# Designing a nanobody against a MarR family regulator

The target, a DNA-binding MarR family transcriptional regulator from the Terrabacteria group: MAADSEVPAAGADAPAALDPVIHAPARLRIMASLAGLADGDTIKFPRLQKVLGMTGGNLITHIRKLEGAGYVRSEKAGRTTTLSLTDSGRAAFHAYRQSLRDLLGSD

The starting nanobody: QVQLVESGGGMVQPGGSLRLSCAASGFTFGDYLESWVRRAPGKGPEWVSYILSLSGFIDYADSVKGRFTISRDNAKNTLYLQMNSLKPEDTALYYCARIPLGPSEPVPIIWGQGTQVTVSS

Modelled complex:
Amino acid sequence: MAADSEVPAAGADAPAALDPVIHAPARLRIMASLAGLADGDTIKFPRLQKVLGMTGGNLITHIRKLEGAGYVRSEKAGRTTTLSLTDSGRAAFHAYRQSLRDLLGSD
Amino acid sequence: QVQLVESGGGMVQPGGSLRLSCAASGFTFGDYLESWVRRAPGKGPEWVSYILSLSGFIDYADSVKGRFTISRDNAKNTLYLQMNSLKPEDTALYYCARIPLGPSEPVPIIWGQGTQVTVSS
């Protein structure tokens, strides 16, 4: 057997897929930033763009994918758009984090 | 393909500190999660912490919050775990791991070989 017996095996071997909408470079960063907001708080699009260092077009593209999944809400606030996680988005991000922990090691 | 090599383990008294390093070598950088996982004698793997390489998103197991700090030096392609206020229950073989971002099944995990940490009087 060539397997390294001292290396931890993949988690519980559940092929528990990581949510592919979240398990992507740009979208994970967006979800993490929005999850950091206090419940009920929002962030303006230009501010989120600055925090993430993304072009406006790239950010719009990924926000639309997250909205399509029901995870992010965008709303007009005067001259700009504000962004936040929906309840479904918060739950999905929590589940994603739990899936990562289970994949890496569950007692 | 990427190889991960941990170092910095050793023997230390309770209350002491150690800093673990995980040097990555090989091709492609990219977006990935990096993690520390430990295996105590007679126990299964226990996740310790992870960091998303480019954004600094960080999460810790409750048992280590406030005592351990994960960080990364992108220029050196090296992941760190600063461990302070060490306790005997922190004794374990510590591994680093990478999970590439993007759709994949099964989800690939790249493991290092581990470095031993022993906390005892």

The site is mostly helical. One patch includes the target's His23, Pro25, Leu28 and Arg29, and another runs from its Phe93 to Leu104. The nanobody meets this surface with all three CDR loops and part of its framework. Numbering is sequential along each chain and follows no antibody scheme. All structures and binding effects here are computed, not measured.

## Step 1: CDR2 and CDR3

The starting nanobody, our first working design, receives Tyr50→Thr, Leu52→Arg and Ile109→Glu. The original residues rest on target Leu100, Leu28 and Leu103, respectively. The predicted loss is large, and no reliable pose emerges. Three polar replacements probably suit these leucines poorly.

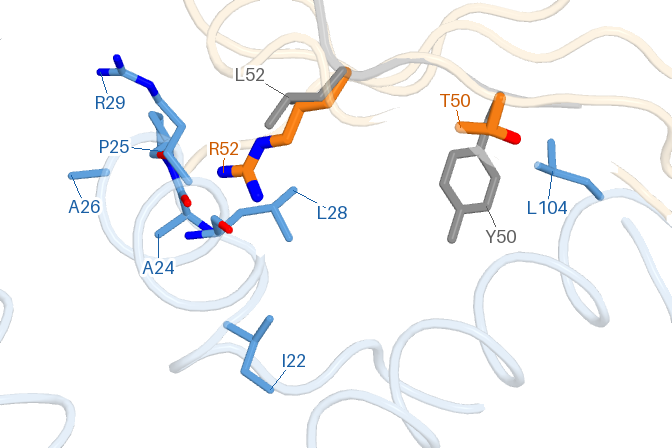
Tyr50→Thr and Leu52→Arg overlaid on the earlier pose, with old side chains gray, new ones orange, and target residues, including Leu28 and Arg29, blue. Only one of the repeated predictions is pictured each time, with dashes for its possible hydrogen bonds; some don't hold up in repeat predictions, and the text doesn't count them.

## Step 2: CDR2 and CDR3

Asp59→Gly replaces a salt-bridge partner of target Arg97 and Arg101, while Leu101→Ile alters a contact with target His23, Pro25 and Leu28. A large predicted loss follows, and the binder cannot be placed confidently. Either the missing charge or the altered branching could be responsible.

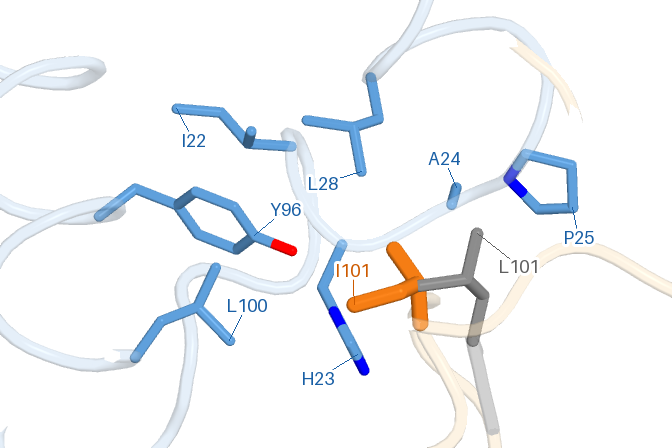
Leu101→Ile overlaid on the earlier pose, near target His23, Pro25 and Leu28.

## Step 3: CDR1 and CDR3

Ser35→Trp comes with Gly102→Asn. The serine touches target Leu104, and the glycine shares a backbone hydrogen bond with target His23. The pair gives a predicted loss. Tryptophan reaches target Leu100 and Leu104, but binder Trp47 loses that Leu104 contact, and asparagine holds nothing steadily. Crowding or the missing bond may explain it.

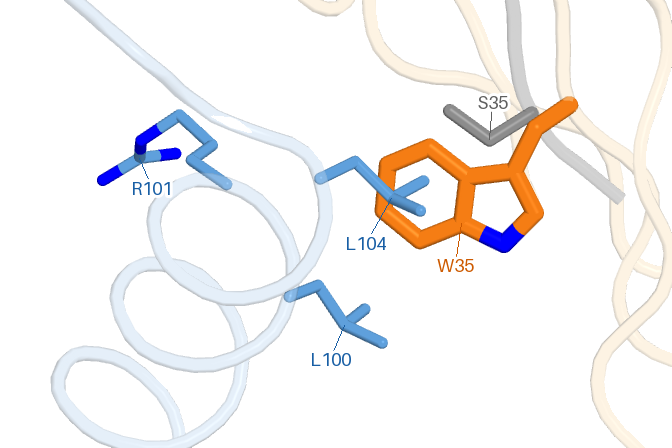
Ser35→Trp beside target Leu100, Arg101 and Leu104.

## Step 4: CDR2

Tyr50→Phe and Asp59→Ile change the residues facing target Leu100 and the target's Arg97/Arg101 pair. The result is a predicted loss. Phenylalanine keeps the leucine contact, while isoleucine touches Arg97 but cannot form salt bridges. The lost charge is a likely cause, though tyrosine's hydroxyl may also matter.

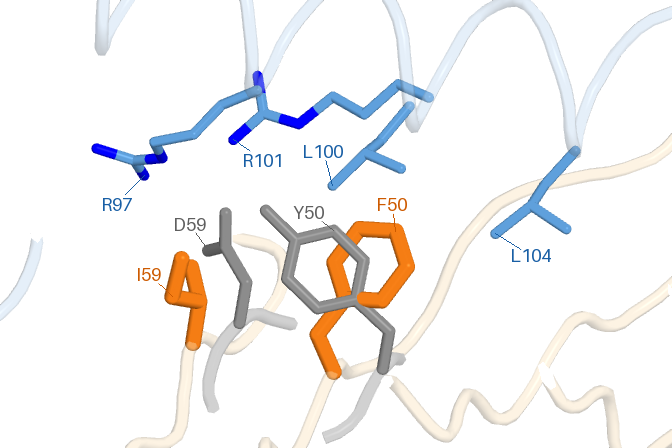
Tyr50→Phe and Asp59→Ile with target Arg97, Leu100 and Arg101.

## Step 5: CDR2 and CDR3

Tyr50→Asp and Ile109→Trp replace side chains lying against target Leu100 and Leu103. They bring a large predicted loss, with no dependable pose. Burying a carboxylate beside leucine is generally costly, and tryptophan may be too bulky.

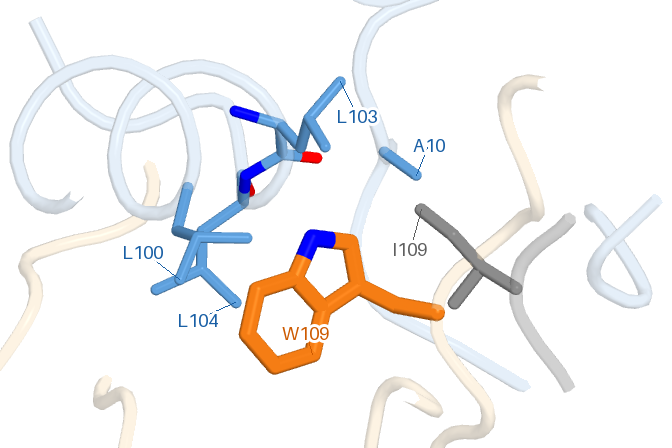
Ile109→Trp near target Leu100, Leu103 and Leu104.

## Step 6: CDR1 and CDR3

The mutations are Phe29→Ser, Gly30→Asp and Pro100→Gly. Only the proline has a steady target contact, a hydrogen bond from its backbone to His23. With a predicted gain, this becomes the working design. Glycine keeps that bond, and the other two still have no steady partner. The contacts do not explain the improvement.

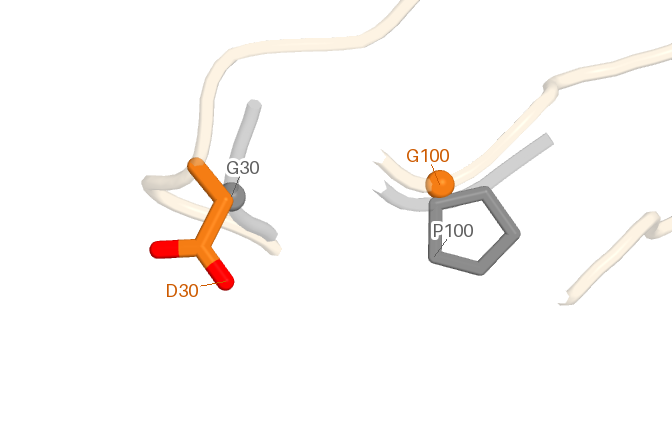
Pro100→Gly and Gly30→Asp, with no target residue close enough to draw.

## Step 7: CDR1 and CDR3

Leu33→Lys alters a contact with target Leu28 and Leu100, and Leu101→Phe one with target Ala24, Pro25 and Leu28. This time there is a large predicted loss. Both keep their partners and phenylalanine adds target His23, but binder Gly102 loses its bond to that histidine. The ring may displace the loop, and lysine probably pays for placing charge among leucines.

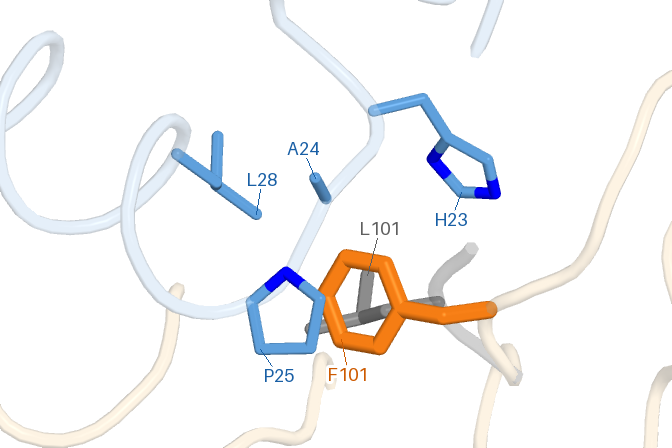
Leu101→Phe with target His23, Ala24, Pro25 and Leu28.

## Step 8: CDR2 and CDR3

Here Phe57→Leu joins Gly102→Asp and Ser104→Asn. The phenylalanine lies against target Ala32, Phe93 and Arg97, the glycine bonds to target His23, and the serine has no steady partner. Together they produce a predicted loss. Leucine retains only Ala32, and neither new CDR3 residue engages the target steadily. Thinner packing and the missing bond are both plausible causes.

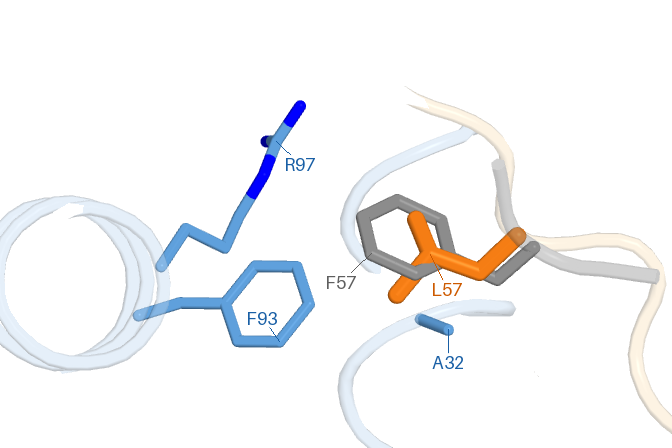
Phe57→Leu beside target Ala32, Phe93 and Arg97.

## Step 9: CDR3

Gly102→Asp is paired with Ile109→Val, at the contacts with target His23 and Leu103. The outcome is a predicted loss. Valine still reaches Leu103, but the aspartate makes no His23 bond and the pose shifts. The loop may need a backbone shape that glycine adopts more easily.

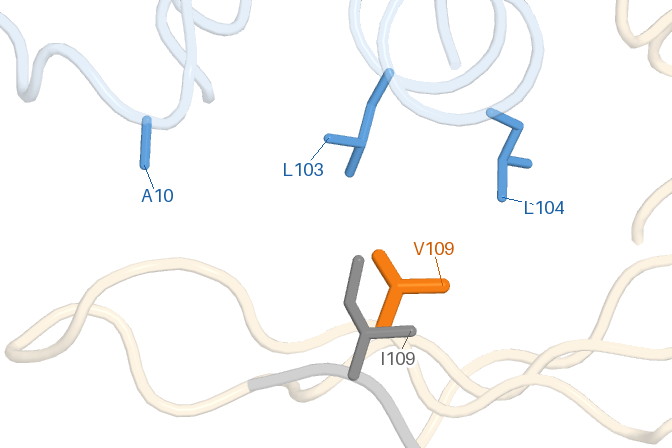
Ile109→Val near target Ala10, Leu103 and Leu104.

## Step 10: CDR2 and CDR3

Phe57→Leu and Gly102→Asp return as a pair, changing the ring on target Ala32, Phe93 and Arg97 and the glycine bonded to target His23. Again we see a predicted loss. Leucine only grazes Phe93 and Arg97, and the aspartate lacks the bond. These two mutations thus incur a loss even without Ser104→Asn.

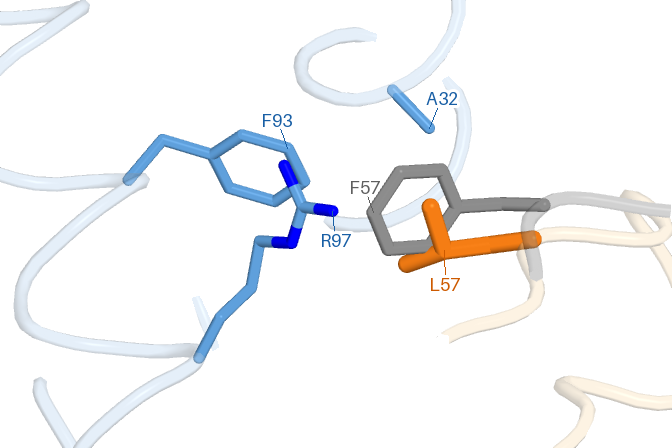
Phe57→Leu with target Ala32, Phe93 and Arg97.

## Step 11: CDR2 and CDR3

Tyr50→Arg and Leu101→Arg replace the residues on target Leu100 and on target Ala24, Pro25 and Leu28. The variant suffers a large predicted loss and has no convincing pose. Both patches are nonpolar and probably cannot compensate for stripping water from arginine.

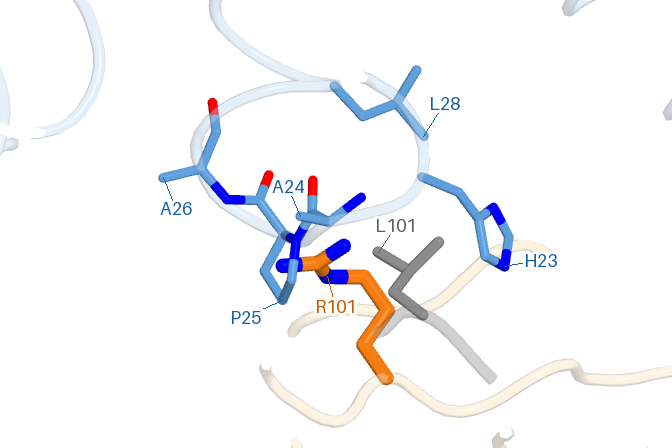
Leu101→Arg overlaid on the earlier pose, near target Ala24, Pro25 and Leu28.

## Step 12: CDR2

Next come Leu54→Glu and Gly56→Ile. The leucine only brushes target Arg29, and the glycine has no steady contact. The pair yields a predicted gain and is carried forward. Glutamate finds no lasting partner, isoleucine lightly meets the target's Arg29, Ala32, Ser33 and Leu52, and binder Ser53 gains a hydrogen bond to Arg29. That bond, or negative charge near the arginine, may help.

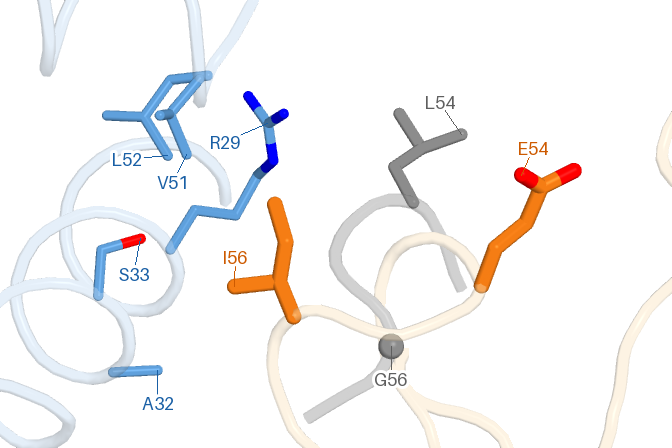
Gly56→Ile and Leu54→Glu near target Arg29, Ala32 and Ser33.

## Step 13: CDR2

Ile56→Gly removes the side chain skimming the target around Arg29. Phe57→Leu replaces a ring now touching target Leu28, Ala32, Phe93, Tyr96, Arg97 and Leu100. The prediction is essentially unchanged, so the working design stays. Leucine keeps Ala32 and Phe93, glycine has no steady contact, and binder Ser53 loses its bond. The contacts do not explain why this costs so little.

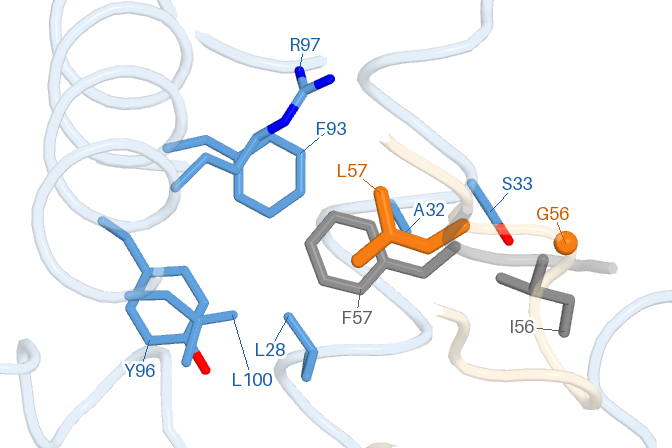
Phe57→Leu and Ile56→Gly with target Ala32, Phe93 and Arg97.

## Step 14: CDR3

Gly102→Lys and Ile109→Tyr change the partners of target His23 and Leu103. A predicted loss results. Tyrosine spreads over target Val7, Leu103 and Leu104, but lysine makes no His23 bond, and binder Val107 comes off Leu103. The broader packing apparently fails to offset these disruptions.

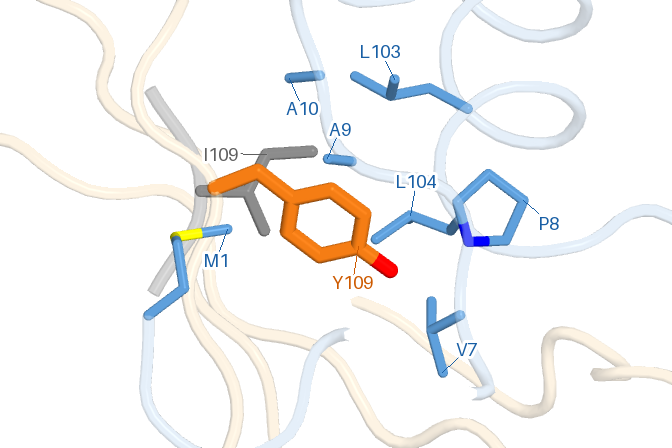
Ile109→Tyr near target Val7, Leu103 and Leu104.

## Step 15: CDR2

Ser53→Asp changes the residue hydrogen-bonded to target Arg29, and Phe57→Leu the ring nestled among target Ala32, Phe93, Arg97 and their neighbors. This is a predicted gain, and both mutations enter the working design. Binder Asp53 and Asp31 now form salt bridges with Arg29, while leucine keeps only Phe93. Charge pairing is the likelier cause, although neither mutation is tested alone.

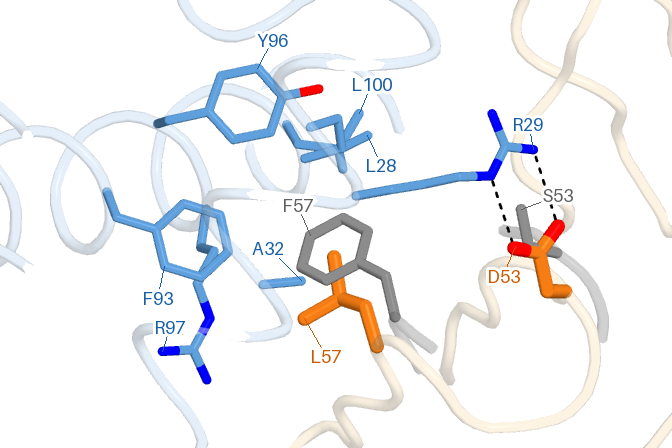
Phe57→Leu and Ser53→Asp with target Arg29, Ala32 and Phe93.

## Step 16: CDR2 and CDR3

Tyr50→Asp and Ile99→Phe replace residues resting on target Leu100 and Leu104. The predicted loss is large. Aspartate forms salt bridges with target Arg97 and Arg101, and phenylalanine touches target Leu100, Leu103 and Leu104. However, the pose shifts, binder Leu33 leaves Leu100, and binder Gly102 loses its bond. The new contacts seem to come at the expense of the overall fit.

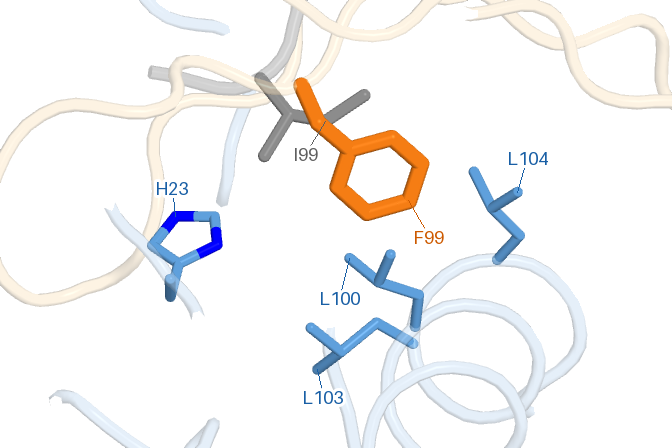
Ile99→Phe among target His23, Leu100, Leu103 and Leu104.

## Step 17: CDR2 and CDR3

Leu57→Pro alters the contact with target Phe93, and Gly100→Ala a residue whose backbone bonds to target His23. The combination brings a large predicted loss. Alanine keeps the bond, but proline has no steady contact, binder Asp31 loses its salt bridge, and binder Leu101 leaves target Leu28. Proline may distort CDR2, though alanine could contribute too.

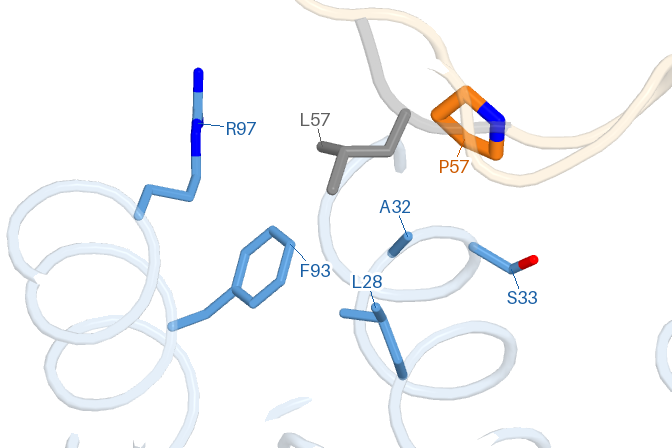
Leu57→Pro near target Ala32, Phe93 and Arg97.

## The resulting design

The best design overall is the one from step 15: QVQLVESGGGMVQPGGSLRLSCAASGFTSDDYLESWVRRAPGKGPEWVSYILDESILIDYADSVKGRFTISRDNAKNTLYLQMNSLKPEDTALYYCARIGLGPSEPVPIIWGQGTQVTVSS

It carries Phe29→Ser, Gly30→Asp, Ser53→Asp, Leu54→Glu, Gly56→Ile, Phe57→Leu and Pro100→Gly. It shows a large predicted gain over the start, and its interface is modelled with confidence.

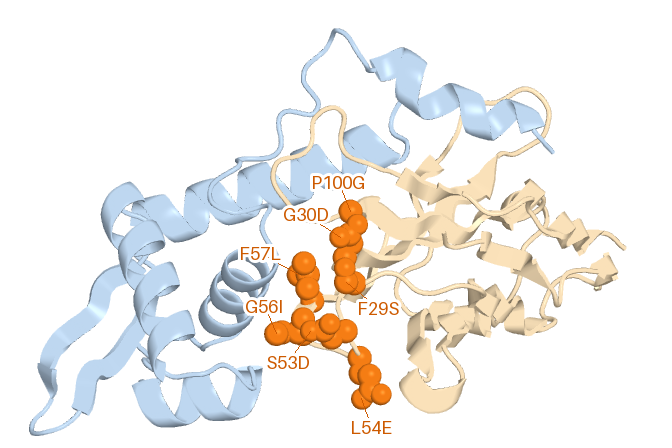
The whole final complex, with the target pale blue, the binder pale orange, and side chains that differ from the start as orange spheres.

## What this target wants

The predictions favor uncharged, largely hydrophobic side chains over the target's leucines. Binder Leu33 and Tyr50 cover target Leu100, and binder Val37, Trp47 and Ile99 cover target Leu104. Binder Val107 and Ile109 meet target Leu103, while binder Leu52 and Leu101 meet target Leu28.

Around this core, they favor acids facing arginines: binder Asp31 and Asp53 for target Arg29, and binder Asp59 for target Arg97. Target His23 is held by the backbone of binder Gly100 and Gly102. Binder position 57 can accommodate phenylalanine or leucine, depending on the accompanying mutations.

They disfavor charges at binder positions 33, 50 and 101, larger rings at 35, 99, 101 and 109, and proline at 57. Every tested replacement of binder Gly102 or Asp59 also accompanies a predicted loss. Because the mutations come in groups, these preferences are inferences from the combinations tried.